Biochemist: The target is the Holliday junction branch migration complex subunit RuvA from Desulfosudis oleivorans.

Target sequence: MIGYLEGTLLKKKEDRILLLAGPVGYEVLLPAVVMASLQGKREGDPLFFHIYHYQTERQPKPVLIGFNTEEEKDFFHLLITVEAIGPLKAVQCLTLPIGEVAEAIETGNSALLGQLKGVGGRTAQKMIATLKGKVGRFADAGHSSAPDVPVTGSLADQTVEVLVGQLGYKPNEARLMVAGALKRNPDVSTPEALFDEIFKHGQAQ

Starting minibinder: SARERVKRRLRRLLRLVQRPRPSFYEVDREMTRIIREIRKMDSRNKPYFLALAYYAQLQHRYNRRPFREIERLARSVLRLLN

The two are predicted to dock like this:
């Protein structure tokens, strides 16, 4: 049973990737929300995924479904307990961050759930009936947990990657924030000091 | 409170990284849970804590042996929460 893979990106396709782990290339099916998190990743970039391994008598070919976080995989595992939602349909319907989907379930927002790919009003009601009260812990996710990707480069480059990839700053804004911090304090050599300069400087009292 | 939950999870993270053979998966999972709890905090330092937590997670993936840096960053956040 494959529960986790890490390797390098060999190829991106519409709904999946080819991930090289050692000498073996794994085809990994990705929900649209996970695939979107790979924007800007290039062939050879390091990636990792939490894996749901799907295989049944009716689906004898193994299917690997990848997630950026264990939280996303845990939500997926609950989602497939809903009548009419199997693993492949669940992959197709995850077009929004899990926090938004979970919030819609907990608040009974069938209109939002009906906007998910392959989910009509009847399936949306089944999602609510099955999962309401069970997915609240996912509703507070806010930002998607973007995948951790190994990054080469200086402290400054890695700081820009965190600001853009994880905290949602625009690339130009992040670069200016880091450059400004280093101009104000050019001796910064630790992430603690750099982020302290970035987030403390300029606050009004 | 979210603050107390973050502190508890940071102490758990420290125990995980101090093992003779820390599990990459267990450490990564705990960092993700810490980030989730930081997001729930009502603190003016939330952006700073999130930046450090994500930086530590980046180092966890980038460096083959990141655990000393993760330990240092976790202790730094704990000091600010005490």
């Amino acid at each position: 049973m494959i529960g986790y893979l890490e390797g390098t990106l060999l190829k991106k396709k519409e709904d999946r990737i080819l991930l090289l782990a050692g000498p073996v290339g794994y085809e990994v099916l990705l929900p649209a929300v996970v695939m979107a998190s790979l924007q800007g990743k290039r062939e050879g970039d390091p990636l990792f995924f939490h894996i749901y391994h799907y295989q049944t008598e009716r689906q004898p070919k193994p299917v690997l479904i990848g997630f950026n976080t264990e939280e996303e995989k845990d939500f997926f595992h609950l989602l497939i307990t809903v009548e009419a939602i199997g693993p492949l349909k669940a992959v197709q319907c995850l077009t929004l961050p899990i926090g938004e989907v979970a919030e819609a379930i907990e608040t009974g927002n069938s209109a939002l759930l009906g906007q998910l790919k392959g989910v009509g009003g009847r399936t949306a009601q089944k999602m609510i009936a099955t999962l309401k009260g069970k997915v609240g812990r996912f509703a507070d996710a806010g930002h998607s947990s973007a995948p951790d990707v190994p990054v080469t480069g200086s402290l400054a480059d890695q700081t820009v990657e965190v600001l853009v990839g994880q905290l949602g700053y625009k690339p130009n804004e992040a670069r200016l924030m880091v450059a400004g911090a280093l101009k104000r304090n050019p001796d910064v050599s630790t992430p603690e000091a750099l982020f302290d300069e970035i987030f403390k400087h300029g606050q009004a009292q | 409170s979210a603050r107390e939950r973050v502190k508890r999870r940071l102490r758990r993270l420290l125990r995980l990284v101090q093992r003779p053979r820390p599990s990459f998966y267990e450490v990564d999972r705990e960092m993700t849970r810490i980030i989730r709890e930081i997001r729930k905090m009502d603190s003016r330092n939330k952006p700073y804590f999130l930046a450090l937590a994500y930086y530590a997670q980046l180092q966890h993936r980038y460096n083959r042996r990141p655990f000393r840096e993760i330990e240092r960053l976790a202790r730094s956040v704990l000091r600010l929460l005490n």

All structures and binding effects here are computed rather than measured.

Binder S76, in helix 4, only grazes target E192. What does S76I do to affinity?

Structural biologist: It raises predicted affinity slightly, and this variant becomes the reference. Isoleucine rests against E192, probably because its larger side chain reaches further.

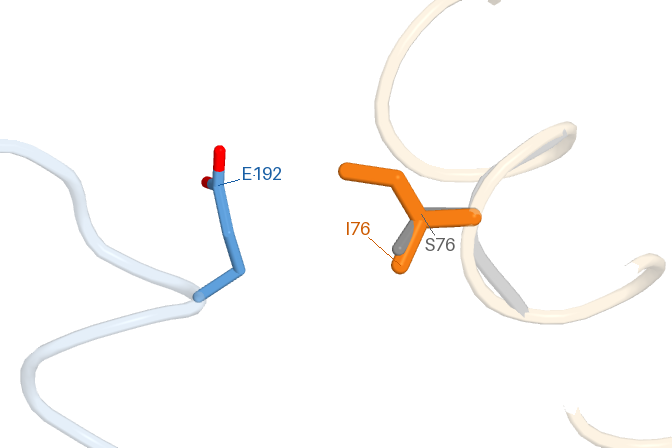
S76I beside target E192, with the old side chain gray, the new one orange and target residues blue. Here and below, any dashes link polar atoms that lie close in one sampled model; the text counts only contacts that most of the models share.

Biochemist: Binder loop residue R64 has no stable partner. Is binding enhanced by R64L?

Structural biologist: No, predicted binding is essentially unaltered, so the reference stands. Leucine meets target A36 in a shifted pose, apparently to little benefit.

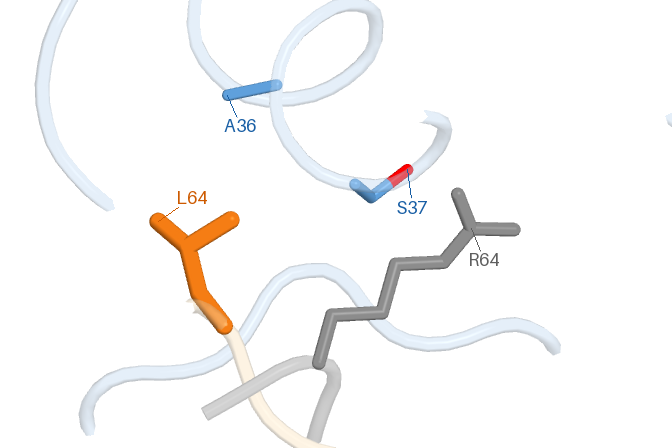
R64L with target A36 and S37.

Biochemist: Binder F24 has no consistent contact, Y62 touches target V151, and binder Y48 lies against target F195, D196 and F199 while hydrogen-bonding to the E192 backbone. Is the binder improved by F24N, Y48R and Y62W together?

Structural biologist: It appears not; the prediction hardly changes, and none is kept. N24 hydrogen-bonds to target E6, R48 forms a salt bridge with target D196, and W62 spreads over target V151, T152 and Q158. These gains may offset losing the ring at position 48.

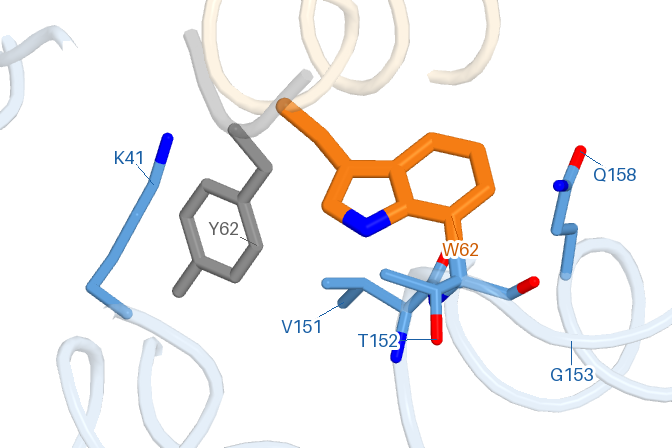
Y62W with target K41, V151, T152, G153 and Q158.

Biochemist: True or false: F24Y, at that unengaged position in binder helix 2, strengthens binding.

Structural biologist: False; modelled binding is essentially unchanged, so F24 stays. Tyrosine reaches target G7, T8 and P46, but extra contacts need not mean a better design.

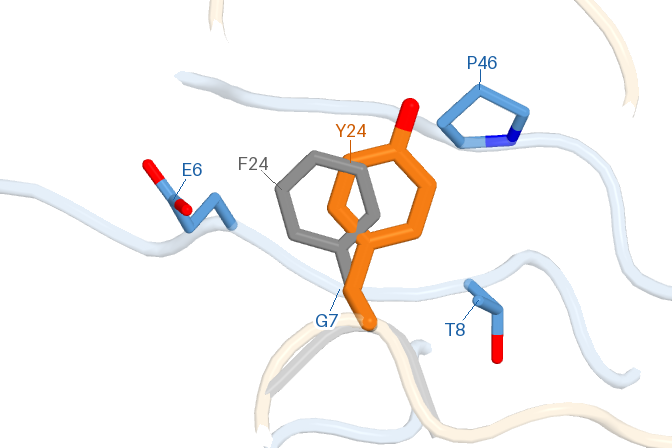
F24Y with target E6, G7, T8 and P46.

Biochemist: Binder R44 has no regular partner in the reference. In helix 3, P47 touches target F199, and Y54 touches target Q166 and L167. What happens with R44P, P47K and Y54G?

Structural biologist: Predicted binding improves, making this the reference. P44 makes no lasting contact, while K47 lies along target L167 and F199 and hydrogen-bonds to Y169. G54 just brushes target V162 and Q166, and binder R39 gains hydrogen bonds to Q166. Lysine's reach or the removal of a bulky ring could help, but no mutation can be credited individually.

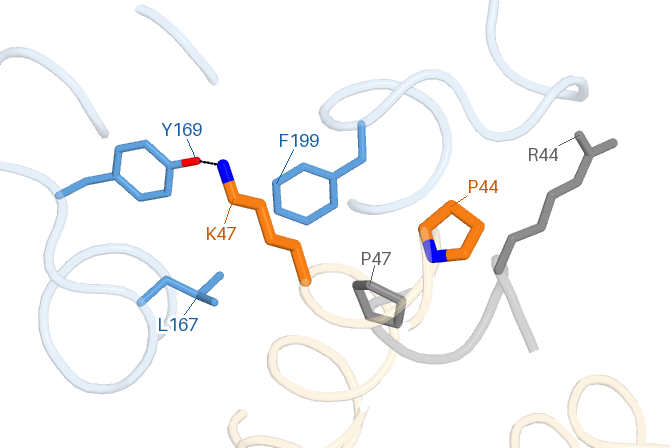
P47K and R44P with target L167, Y169 and F199.

Biochemist: Binder H60, in helix 3, skims target S144. What does H60S do to affinity?

Structural biologist: It reduces predicted affinity, so histidine stays. Serine touches target F48, but the pose moves, and the binder loses Y25's contact with target P97 and Y55's hydrogen bond to target Q158. The cost may be indirect; the contacts don't settle it.

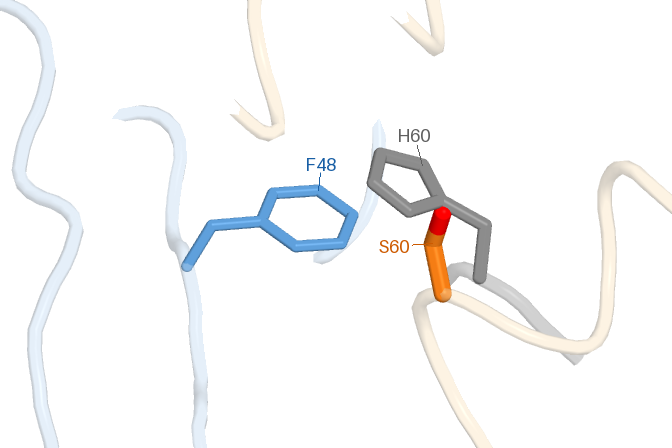
H60S with target F48.

Biochemist: Binder R39 hydrogen-bonds to target Q166, Y48 sits on target F195, D196 and F199, and binder R64 now pairs with target E71. Is binding enhanced by R39L, Y48S and R64K?

Structural biologist: No, it is predicted to be greatly diminished, and the reference holds. No reliable pose emerges, so the new contacts are unknown. Leucine's side chain cannot hydrogen-bond and serine cannot cover what a ring covers; either might contribute.

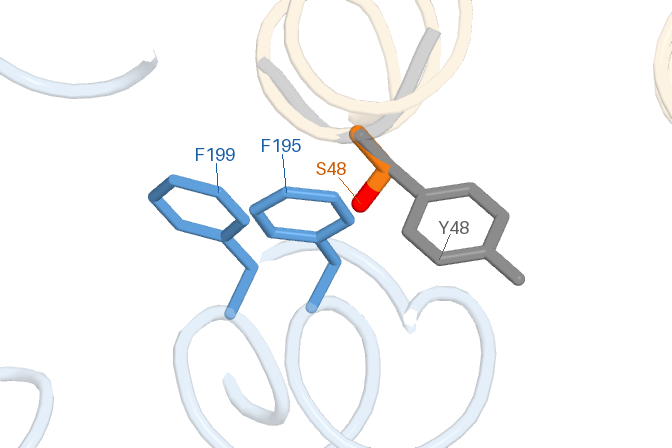
Y48S with target F195 and F199.

Biochemist: Binder F24 now touches target S144. Binder Y55 nestles among target L155, V162, P191 and F195 and hydrogen-bonds to Q158. Is the design improved by F24N and Y55H, plus Y48N at the tyrosine covering target F195 and F199?

Structural biologist: It appears not; computed binding worsens sharply, and the variant is dropped. The binder cannot be placed with confidence. Smaller polar residues at both tyrosine positions plausibly strip away hydrophobic packing, though the three effects aren't separable.

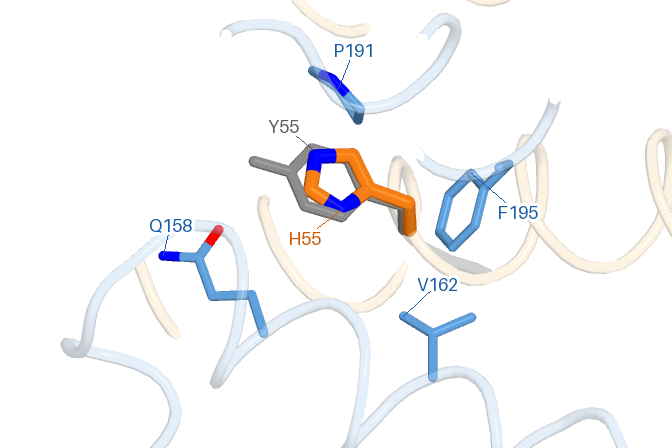
Y55H with target Q158, V162, P191 and F195.

Biochemist: Binder loop residue R65 makes no persistent contact. True or false: R65N strengthens binding.

Structural biologist: True, predicted binding improves, and this becomes the reference. Asparagine has no stable partner either, but the pose shifts: binder I35 meets target Q166, L58 meets target V162, and R61 forms a salt bridge with target E161. An altered loop conformation may seat the helices better, although binder Y55 loses its hydrogen bond.

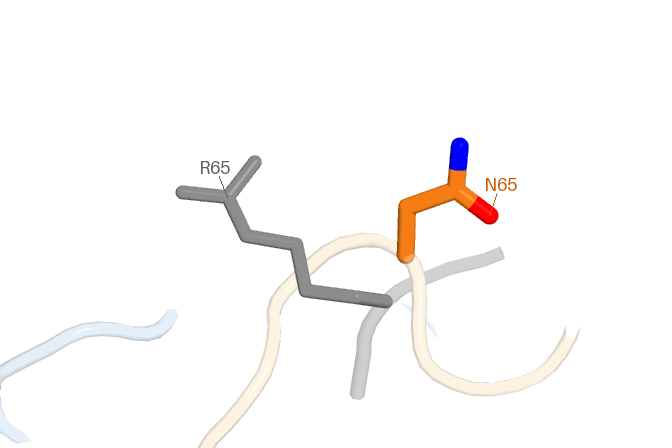
R65N, with no target residue near enough to draw.

Biochemist: Binder R21 is unengaged, L58 lies against target Q158, E161 and V162, and binder I76 against target E192. What happens if we go with R21D, L58M and I76T?

Structural biologist: Modelled binding gets weaker, so none carries forward. D21 remains unengaged, M58 trades target E161 for V149, and T76 scarcely reaches target E192. Binder R61's salt bridge also disappears. That loss or thinner packing at position 76 could be responsible.

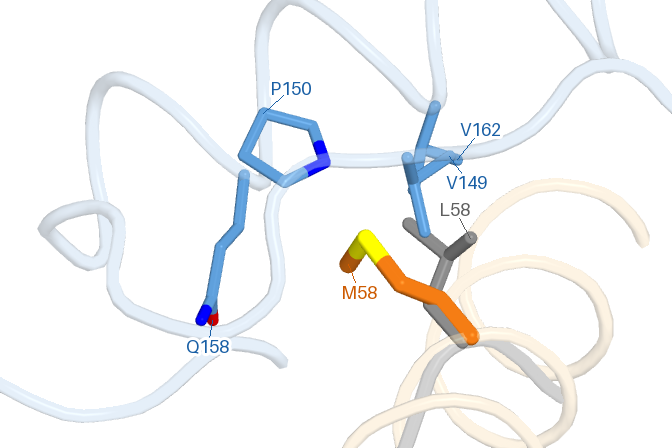
L58M with target V149, P150, Q158 and V162.

Biochemist: Binder Y55 contacts target L155, Q158, V162, P191 and F195. What does Y55F do to affinity?

Structural biologist: It leaves predicted affinity about where it is, and the reference keeps tyrosine. Phenylalanine touches the same residues, suggesting that the ring matters and the hydroxyl is dispensable.

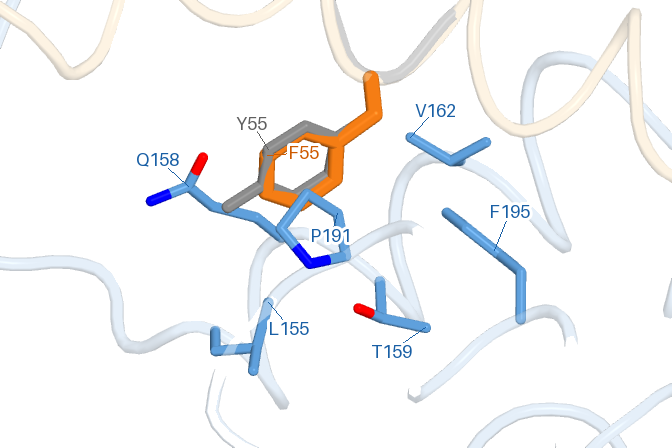
Y55F with target L155, Q158, T159, V162, P191 and F195.

Biochemist: Binder A51 sits against target F195 and F199. G54 lightly touches target V162 and Q166, as binder E69 does target P191. Is binding enhanced by A51V, G54V and E69A?

Structural biologist: No, it falls steeply in the prediction, and the reference stands. V51 adds target V162, V54 presses on target V162 and Q166, and A69 has no firm contact. Meanwhile, binder L50 loses target L167 and binder Y55 loses V162. The branched valines may wedge helix 3 out of place, and valine suits helices poorly, but E69A could contribute too.

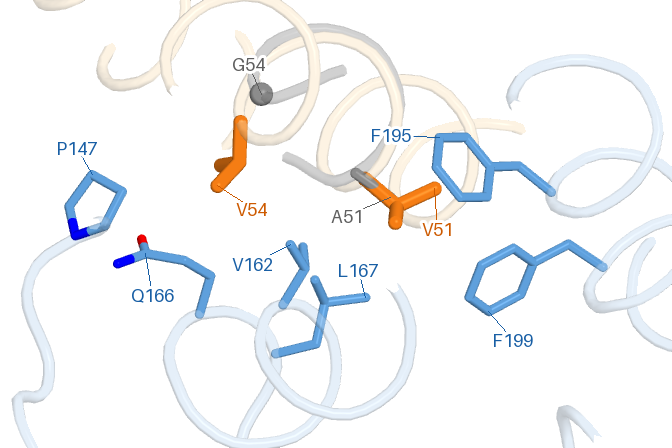
A51V and G54V with target P147, V162, Q166, L167, F195 and F199.

Biochemist: Binder Q57, in helix 3, is in marginal contact with target Q166. Is the binder improved by Q57S?

Structural biologist: It appears not; predicted binding is much the same, so glutamine stays. Serine gives up that contact, which presumably contributes little.

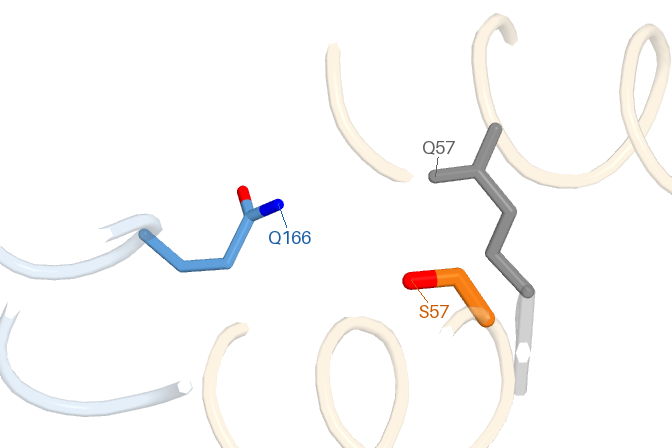
Q57S with target Q166.

Biochemist: Binder Q59, on the same helix, hydrogen-bonds to target Q158. True or false: Q59N strengthens binding.

Structural biologist: False; binding is expected to weaken, and the mutation is set aside. Asparagine keeps the hydrogen bond, but binder I35, L58 and R61 lose their links to target Q166, V162 and E161, respectively. Perhaps the shorter side chain holds its bond at their expense.

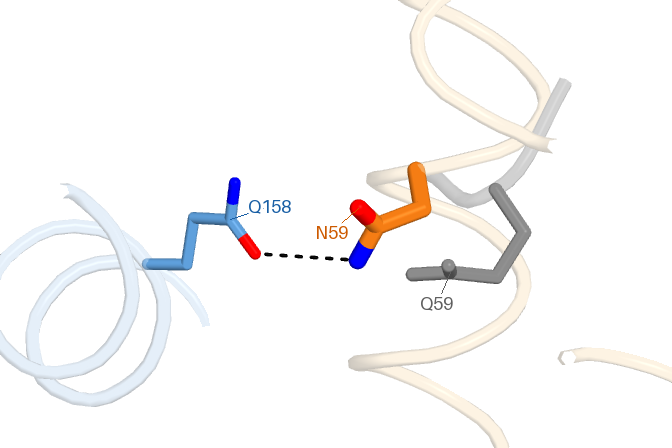
Q59N with target Q158.

Biochemist: Which variant comes out best overall?

Structural biologist: The one carrying R44P, P47K, Y54G, R65N and S76I. It is predicted to bind far better than the start, with a confidently modelled interface.

Its sequence: SARERVKRRLRRLLRLVQRPRPSFYEVDREMTRIIREIRKMDSPNKKYFLALAGYAQLQHRYNRNPFREIERLARIVLRLLN

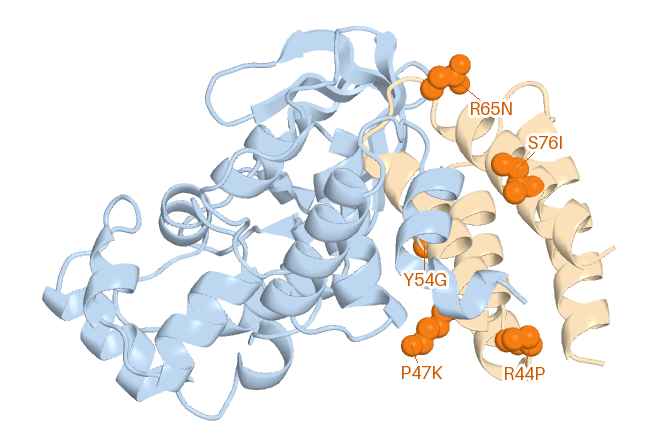
The final complex, with the target pale blue, the binder pale orange and side chains that differ from the start as orange spheres.

Biochemist: What does this target want from a binder?

Structural biologist: The predictions favor binder helix 3 lying across the hydrophobic surface around target V162, F195 and F199. That means an aromatic ring at binder position 55, tyrosine or phenylalanine, and tyrosine at 48, although arginine is tolerated there in one combination. Between them, small residues at 51 and 54 look preferable, judging from combined mutations.

Around that core, they favor glutamine at 59 for target Q158, histidine over serine at 60, asparagine at loop position 65 and, slightly, isoleucine at 76 against target E192. The best variant also uses long polar side chains: binder R39, K47 and R61 reach target Q166, Y169 and E161, respectively.

They argue against shortening position 59, and against combinations that put small polar residues at 48 and 55 or valines at 51 and 54. Extra peripheral contacts from positions 24 and 64 bring no clear predicted gain.